User: Here is the target, a toxin from an Acidobacteriota bacterium, or possibly one domain of it: MNVKGKLLTFVEVPIFVKRIEELGGLDLLTAIEDELIENPERGALIKGTNGARKARIADPRKRGGKSGGLRYIYTYFVAYDRIYLLYLYGKGEQSELTATQKKQLGEVIKEAKEMLRNKHKIKGD

Here is the starting nanobody: EVQLVESGGGLVQAGESLRLSCAASGSDIFFMNVGWYRQPPGKQREGVAAIGVFSGPKYAESVKGRFAISKANAKNTVYLQMNSLRPEDTAVYYCKVSTASKSYWGQGTQVTVSS

Where do they meet?

Expert: Mostly along the target's helical stretch from T100 to M115. The binder's CDR1 loop lies against target Y87, Q101, Q104 and L105, CDR2 covers a largely nonpolar patch around V108, and CDR3 meets the charged E107, K110 and E111. Positions are counted sequentially along each chain, without antibody numbering. None of these binders has been made or tested; all structures and binding effects are predictions.

User: What does F to Y at position 54 of the binder do?

Expert: It is expected to hurt. F54, in CDR2, nestles among target V13, Y84, V108, E111, A112 and M115, whereas the tyrosine candidate has no reliable placement. Burying a hydroxyl in this greasy patch is probably costly.

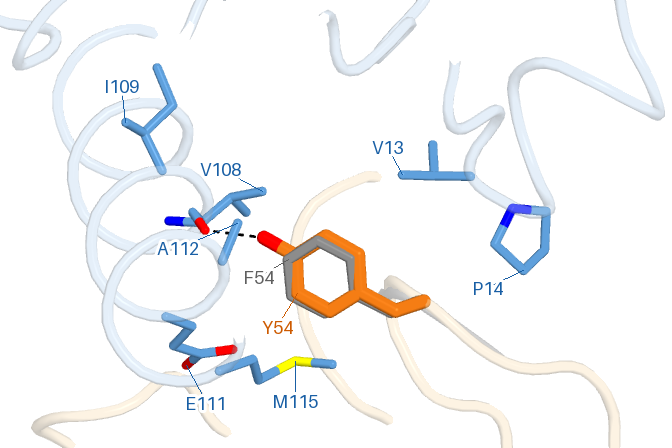
F to Y at position 54, with the old side chain gray, the new one orange, and target residues including V13, V108 and M115 blue. Each close-up shows one of several predicted models, with close polar atoms joined by dashes; only those that persist from model to model count as bonds in the text.

User: And F to S at position 54?

Expert: This candidate is predicted to bind more weakly, and its position on the target is uncertain. Small, polar serine likely leaves bare the surface that the ring covers.

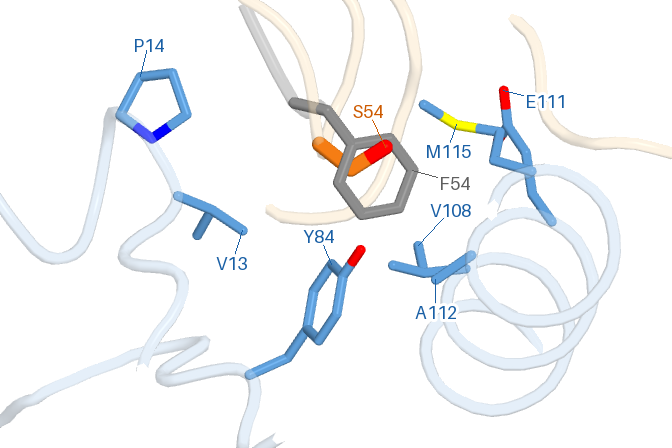
F to S at position 54, with target Y84, V108 and A112.

User: What about F to V at position 31?

Expert: It comes out behind in the prediction. F31, in CDR1, rests against target Q101, Q104 and L105. No dependable complex emerges with valine, which may be too short to span that surface.

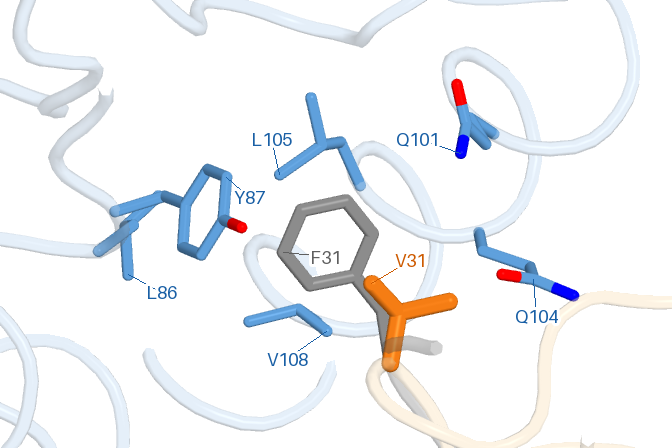
F to V at position 31, overlaid on the earlier pose beside target Q101, Q104 and L105.

User: How does M to A at position 32 fare?

Expert: It gives a poorer predicted binder. M32 in CDR1 leans on target Q104, and alanine's methyl group probably cannot replace that contact, though the new arrangement is unresolved.

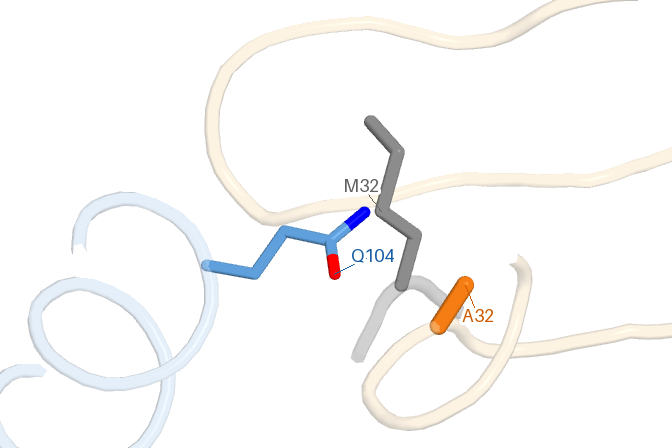
M to A at position 32, with target Q104.

User: And G to L at position 56?

Expert: The mutation is expected to hurt. G56 only grazes target P14, and the leucine candidate cannot be placed with confidence. Glycine allows backbone angles that other residues resist, which CDR2 may need here.

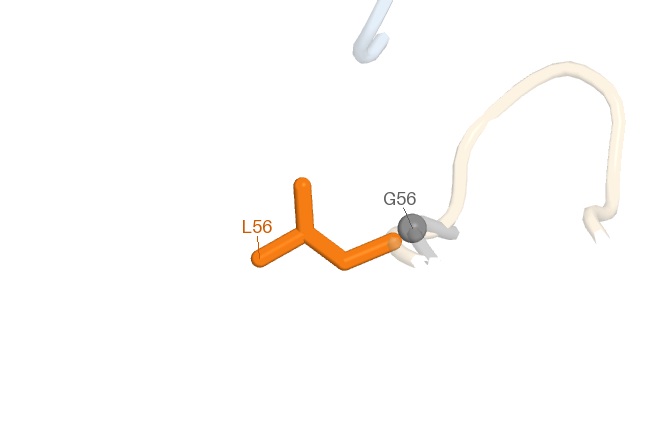
G to L at position 56, overlaid on the earlier pose.

User: What happens with S to H at position 101?

Expert: Weaker binding is predicted. The binder's S101, in CDR3, hydrogen-bonds to target E107 through both backbone and side chain. Histidine yields no trustworthy pose; its ring may be too bulky where a small hydroxyl suits the carboxylate.

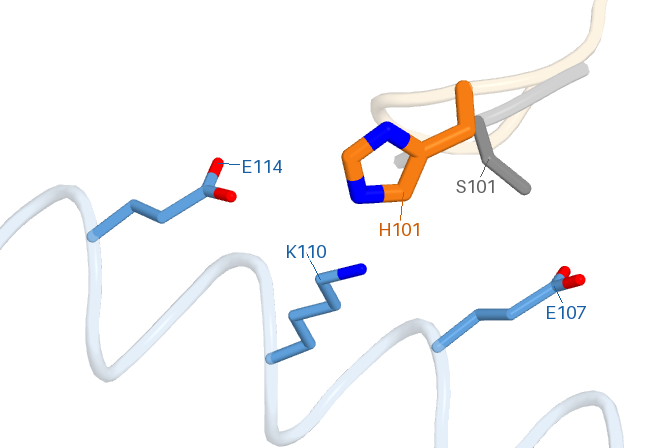
S to H at position 101, with target E107, K110 and E114.

User: What about P to I at position 57?

Expert: This candidate is predicted to bind more tightly and replaces the starting sequence as the working design. Neither residue keeps a steady hold on the target, so contacts do not explain the gain. Removing proline's backbone constraint might let CDR2 settle more favorably.

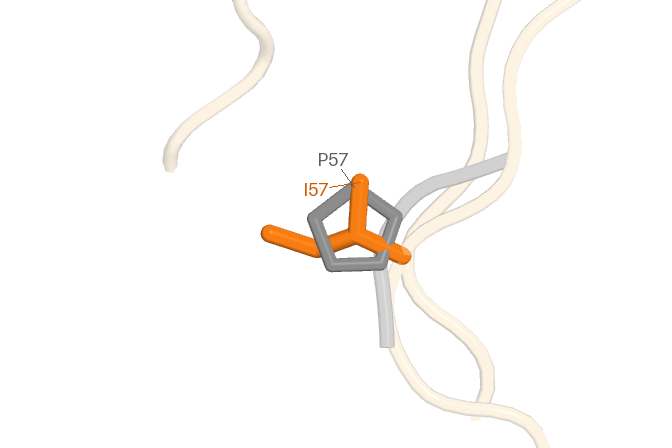
P to I at position 57, with no target residue near enough to draw.

User: And D to E at position 28?

Expert: It comes out behind the new working design in the prediction. D28, in CDR1, makes a backbone hydrogen bond to target Q104. Glutamate keeps it, lies against Q101 and adds hydrogen bonds to target T98 and Q101. These gains leave the setback unexplained, though a longer, more flexible side chain generally costs more to hold still.

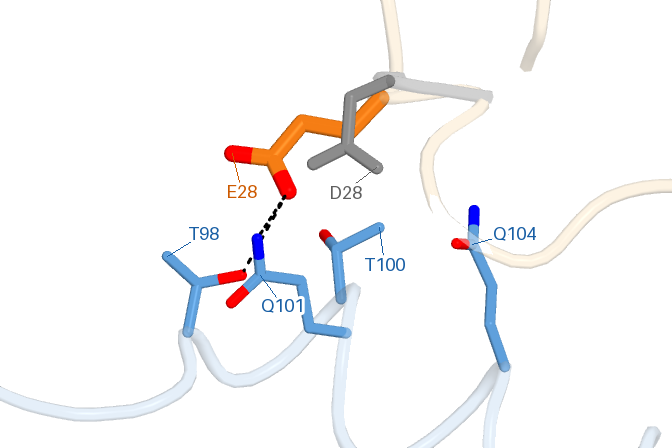
D to E at position 28, with target T98, Q101 and Q104.

User: What does F to K at position 54 do?

Expert: It is expected to hurt badly. The ring's fit around target V108, A112 and M115 gives way to an uncertain pose. Although target E111 is nearby, the patch is probably too nonpolar to accept a charge.

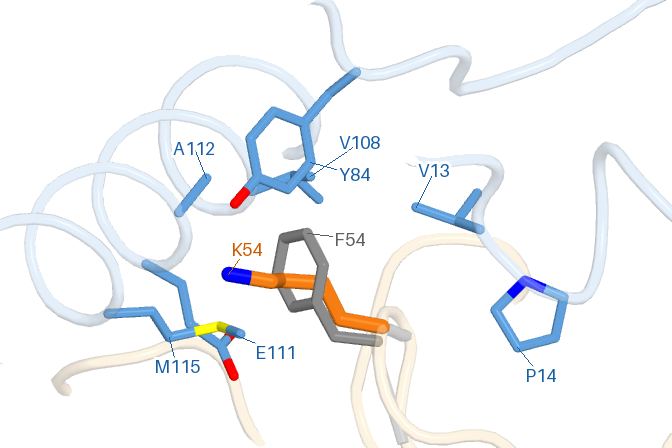
F to K at position 54, overlaid on the earlier pose near target V108, E111 and M115.

User: How about S to N at position 27?

Expert: The prediction is essentially level, so the working design keeps S27. This CDR1 serine just brushes target T100 and Q104, while asparagine sits against T100 and hydrogen-bonds to it. That bond may merely replace one with water.

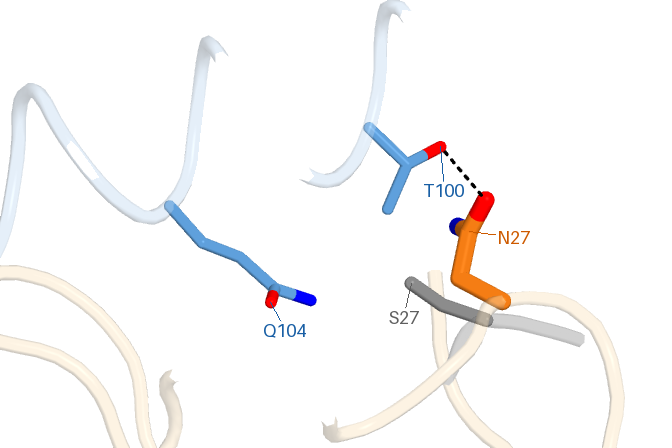
S to N at position 27, with target T100 and Q104.

User: And I to S at position 29?

Expert: That makes a far poorer predicted binder, with no clear docking position. I29 hardly reaches target Q104, so direct contact cannot account for the loss. Its nonpolar bulk may instead support the shape of CDR1.

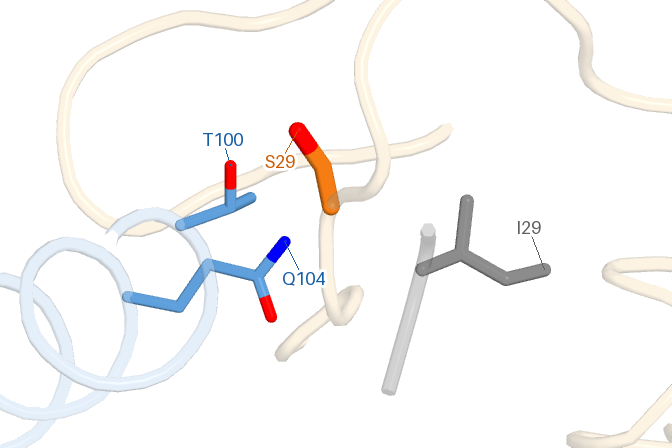
I to S at position 29, overlaid on the earlier pose near target T100 and Q104.

User: What about F to L at position 31?

Expert: It is predicted to bind more weakly. In the working design, F31 touches target Q101, Q104 and L105 and makes a backbone hydrogen bond to Q104. Leucine retains only L105 and picks up V108, while the binder's F30 gains a backbone bond to Q104. A flat ring may suit the glutamines better than a branched chain does.

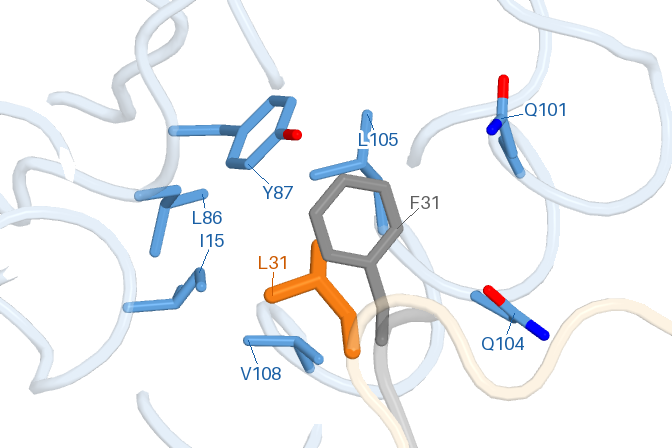
F to L at position 31, with target Q101, Q104, L105 and V108.

User: How does D to L at position 28 fare?

Expert: It falls far behind in the prediction. Leucine preserves the backbone bond to target Q104 and adds contact with Q101. However, the binder's F31 trades Q101 for target V108, and M32 loses touch with Q104. A nonpolar group here seems to displace its CDR1 neighbors.

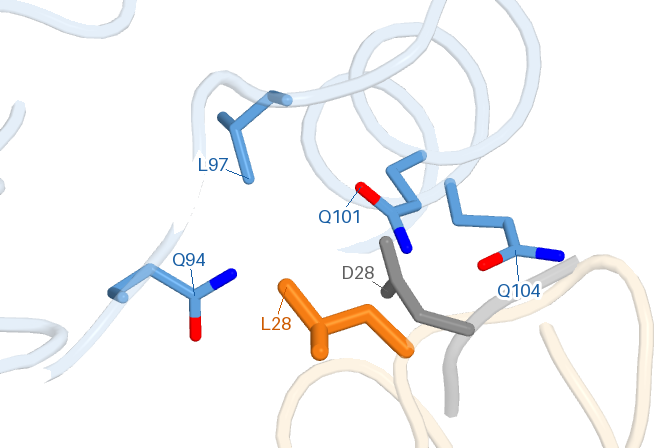
D to L at position 28, with the old binder overlaid on the new pose near target L97, Q101 and Q104.

User: And F to Q at position 31?

Expert: Much weaker binding is predicted, and the complex is poorly defined. Flexible, polar glutamine presumably cannot reproduce the broad face that F31 presents to target Q101, Q104 and L105.

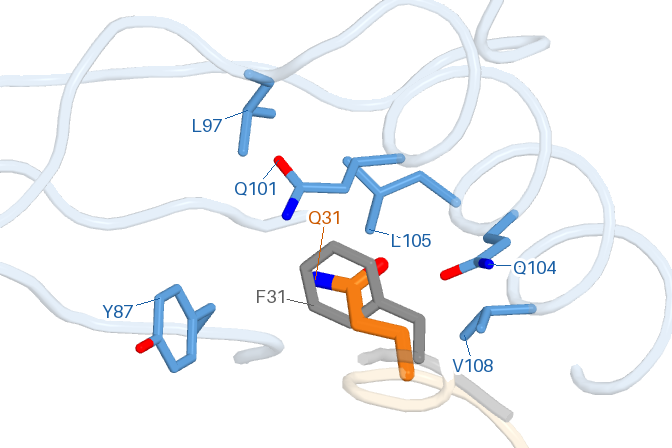
F to Q at position 31, overlaid on the earlier pose near target Q101, Q104 and L105.

User: What happens with F to L at position 54?

Expert: This candidate comes out far ahead in the prediction and becomes the working design, retaining I57. Leucine keeps the contacts with target Y84, V108, E111 and A112 but gives up V13 and M115. It is nonpolar, unlike serine, lysine or tyrosine's hydroxyl, and more compact than phenylalanine, so it may fit the center of the patch with less strain.

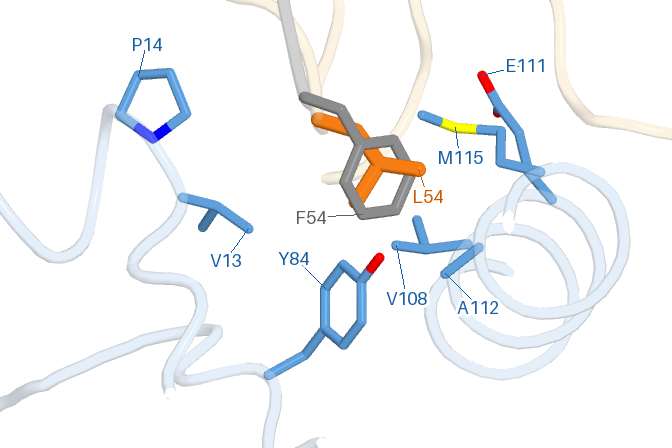
F to L at position 54, with target Y84, V108, E111 and A112.

User: What about F to I at position 31?

Expert: It is expected to hurt greatly. Isoleucine holds on to target Q104 and L105, backbone bond included, but exchanges Q101 for V108. The binder's A100 also gains a backbone hydrogen bond to target E107, without rescuing the candidate. As with leucine here, reaching V108 appears a poor substitute for the ring's contact with Q101.

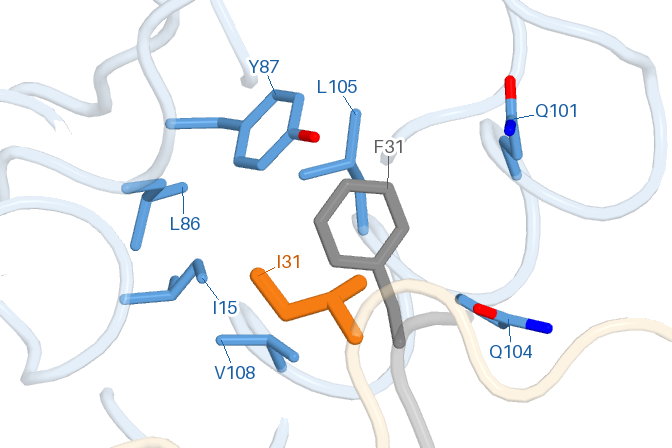
F to I at position 31, with target Q101, Q104, L105 and V108.

User: And F to T at position 31?

Expert: The result is a much poorer predicted binder that finds no convincing pose. Threonine is short and partly polar, so it probably neither reaches target Q101 nor covers L105 as F31 does.

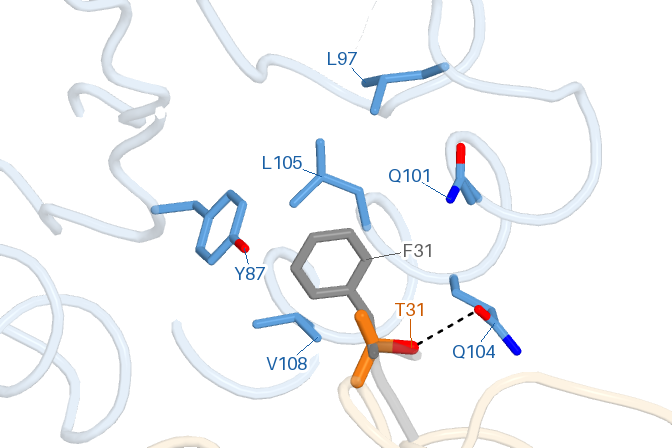
F to T at position 31, with target Y87, Q101, Q104 and L105.

User: What does S to A at position 55 do?

Expert: Predicted binding is about unchanged, and S55 stays. Either residue in this CDR2 spot only skims target P14, suggesting that the hydroxyl matters little. The binder's L54 gains contact with target M115, to no evident benefit.

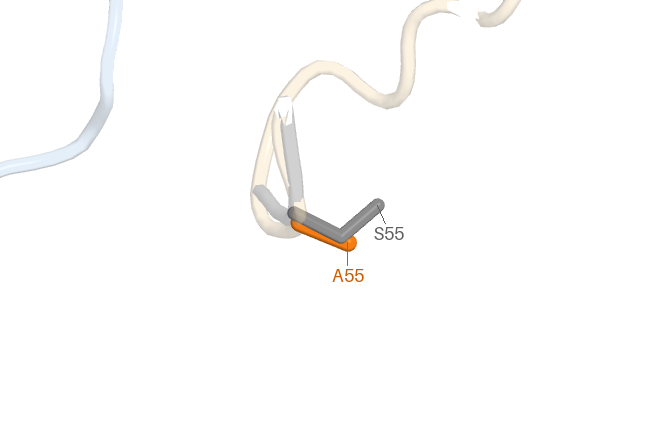
S to A at position 55, with no target residue near enough to draw.

User: Which design is best overall?

Expert: The one combining P to I at position 57 with F to L at position 54. It has a confidently modelled interface and is predicted to bind far more tightly than the start.

Its sequence is: EVQLVESGGGLVQAGESLRLSCAASGSDIFFMNVGWYRQPPGKQREGVAAIGVLSGIKYAESVKGRFAISKANAKNTVYLQMNSLRPEDTAVYYCKVSTASKSYWGQGTQVTVSS

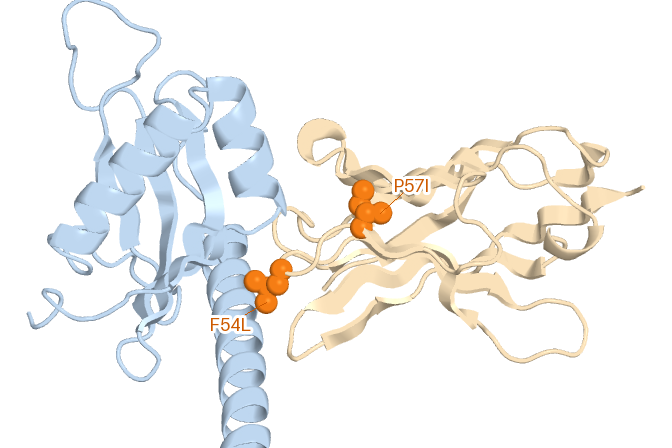
The final complex, with the target pale blue, the binder pale orange, and the changed side chains I57 and L54 as orange spheres.

User: So what does this target want from a binder?

Expert: In CDR2, the predictions favor a medium-sized nonpolar side chain at 54, with leucine joining V53 against target V108. They also prefer glycine at 56 and isoleucine at 57, perhaps for loop shape.

In CDR1, they favor phenylalanine at 31 across target Q101, Q104 and L105, supported by a short aspartate at 28, nonpolar isoleucine at 29 and long methionine at 32. In CDR3, a small hydrogen-bonding serine at 101 suits target E107. The binder's F30, N33, T99 and A100 also line the interface, though no mutation probes them or V53.

The predictions argue against polar or charged groups at 54, smaller replacements for the ring at 31, trimming 29 or 32, and enlarging 28, 56 or 101. They give no reason to chase extra contacts at the expense of the existing fit against the target's helix.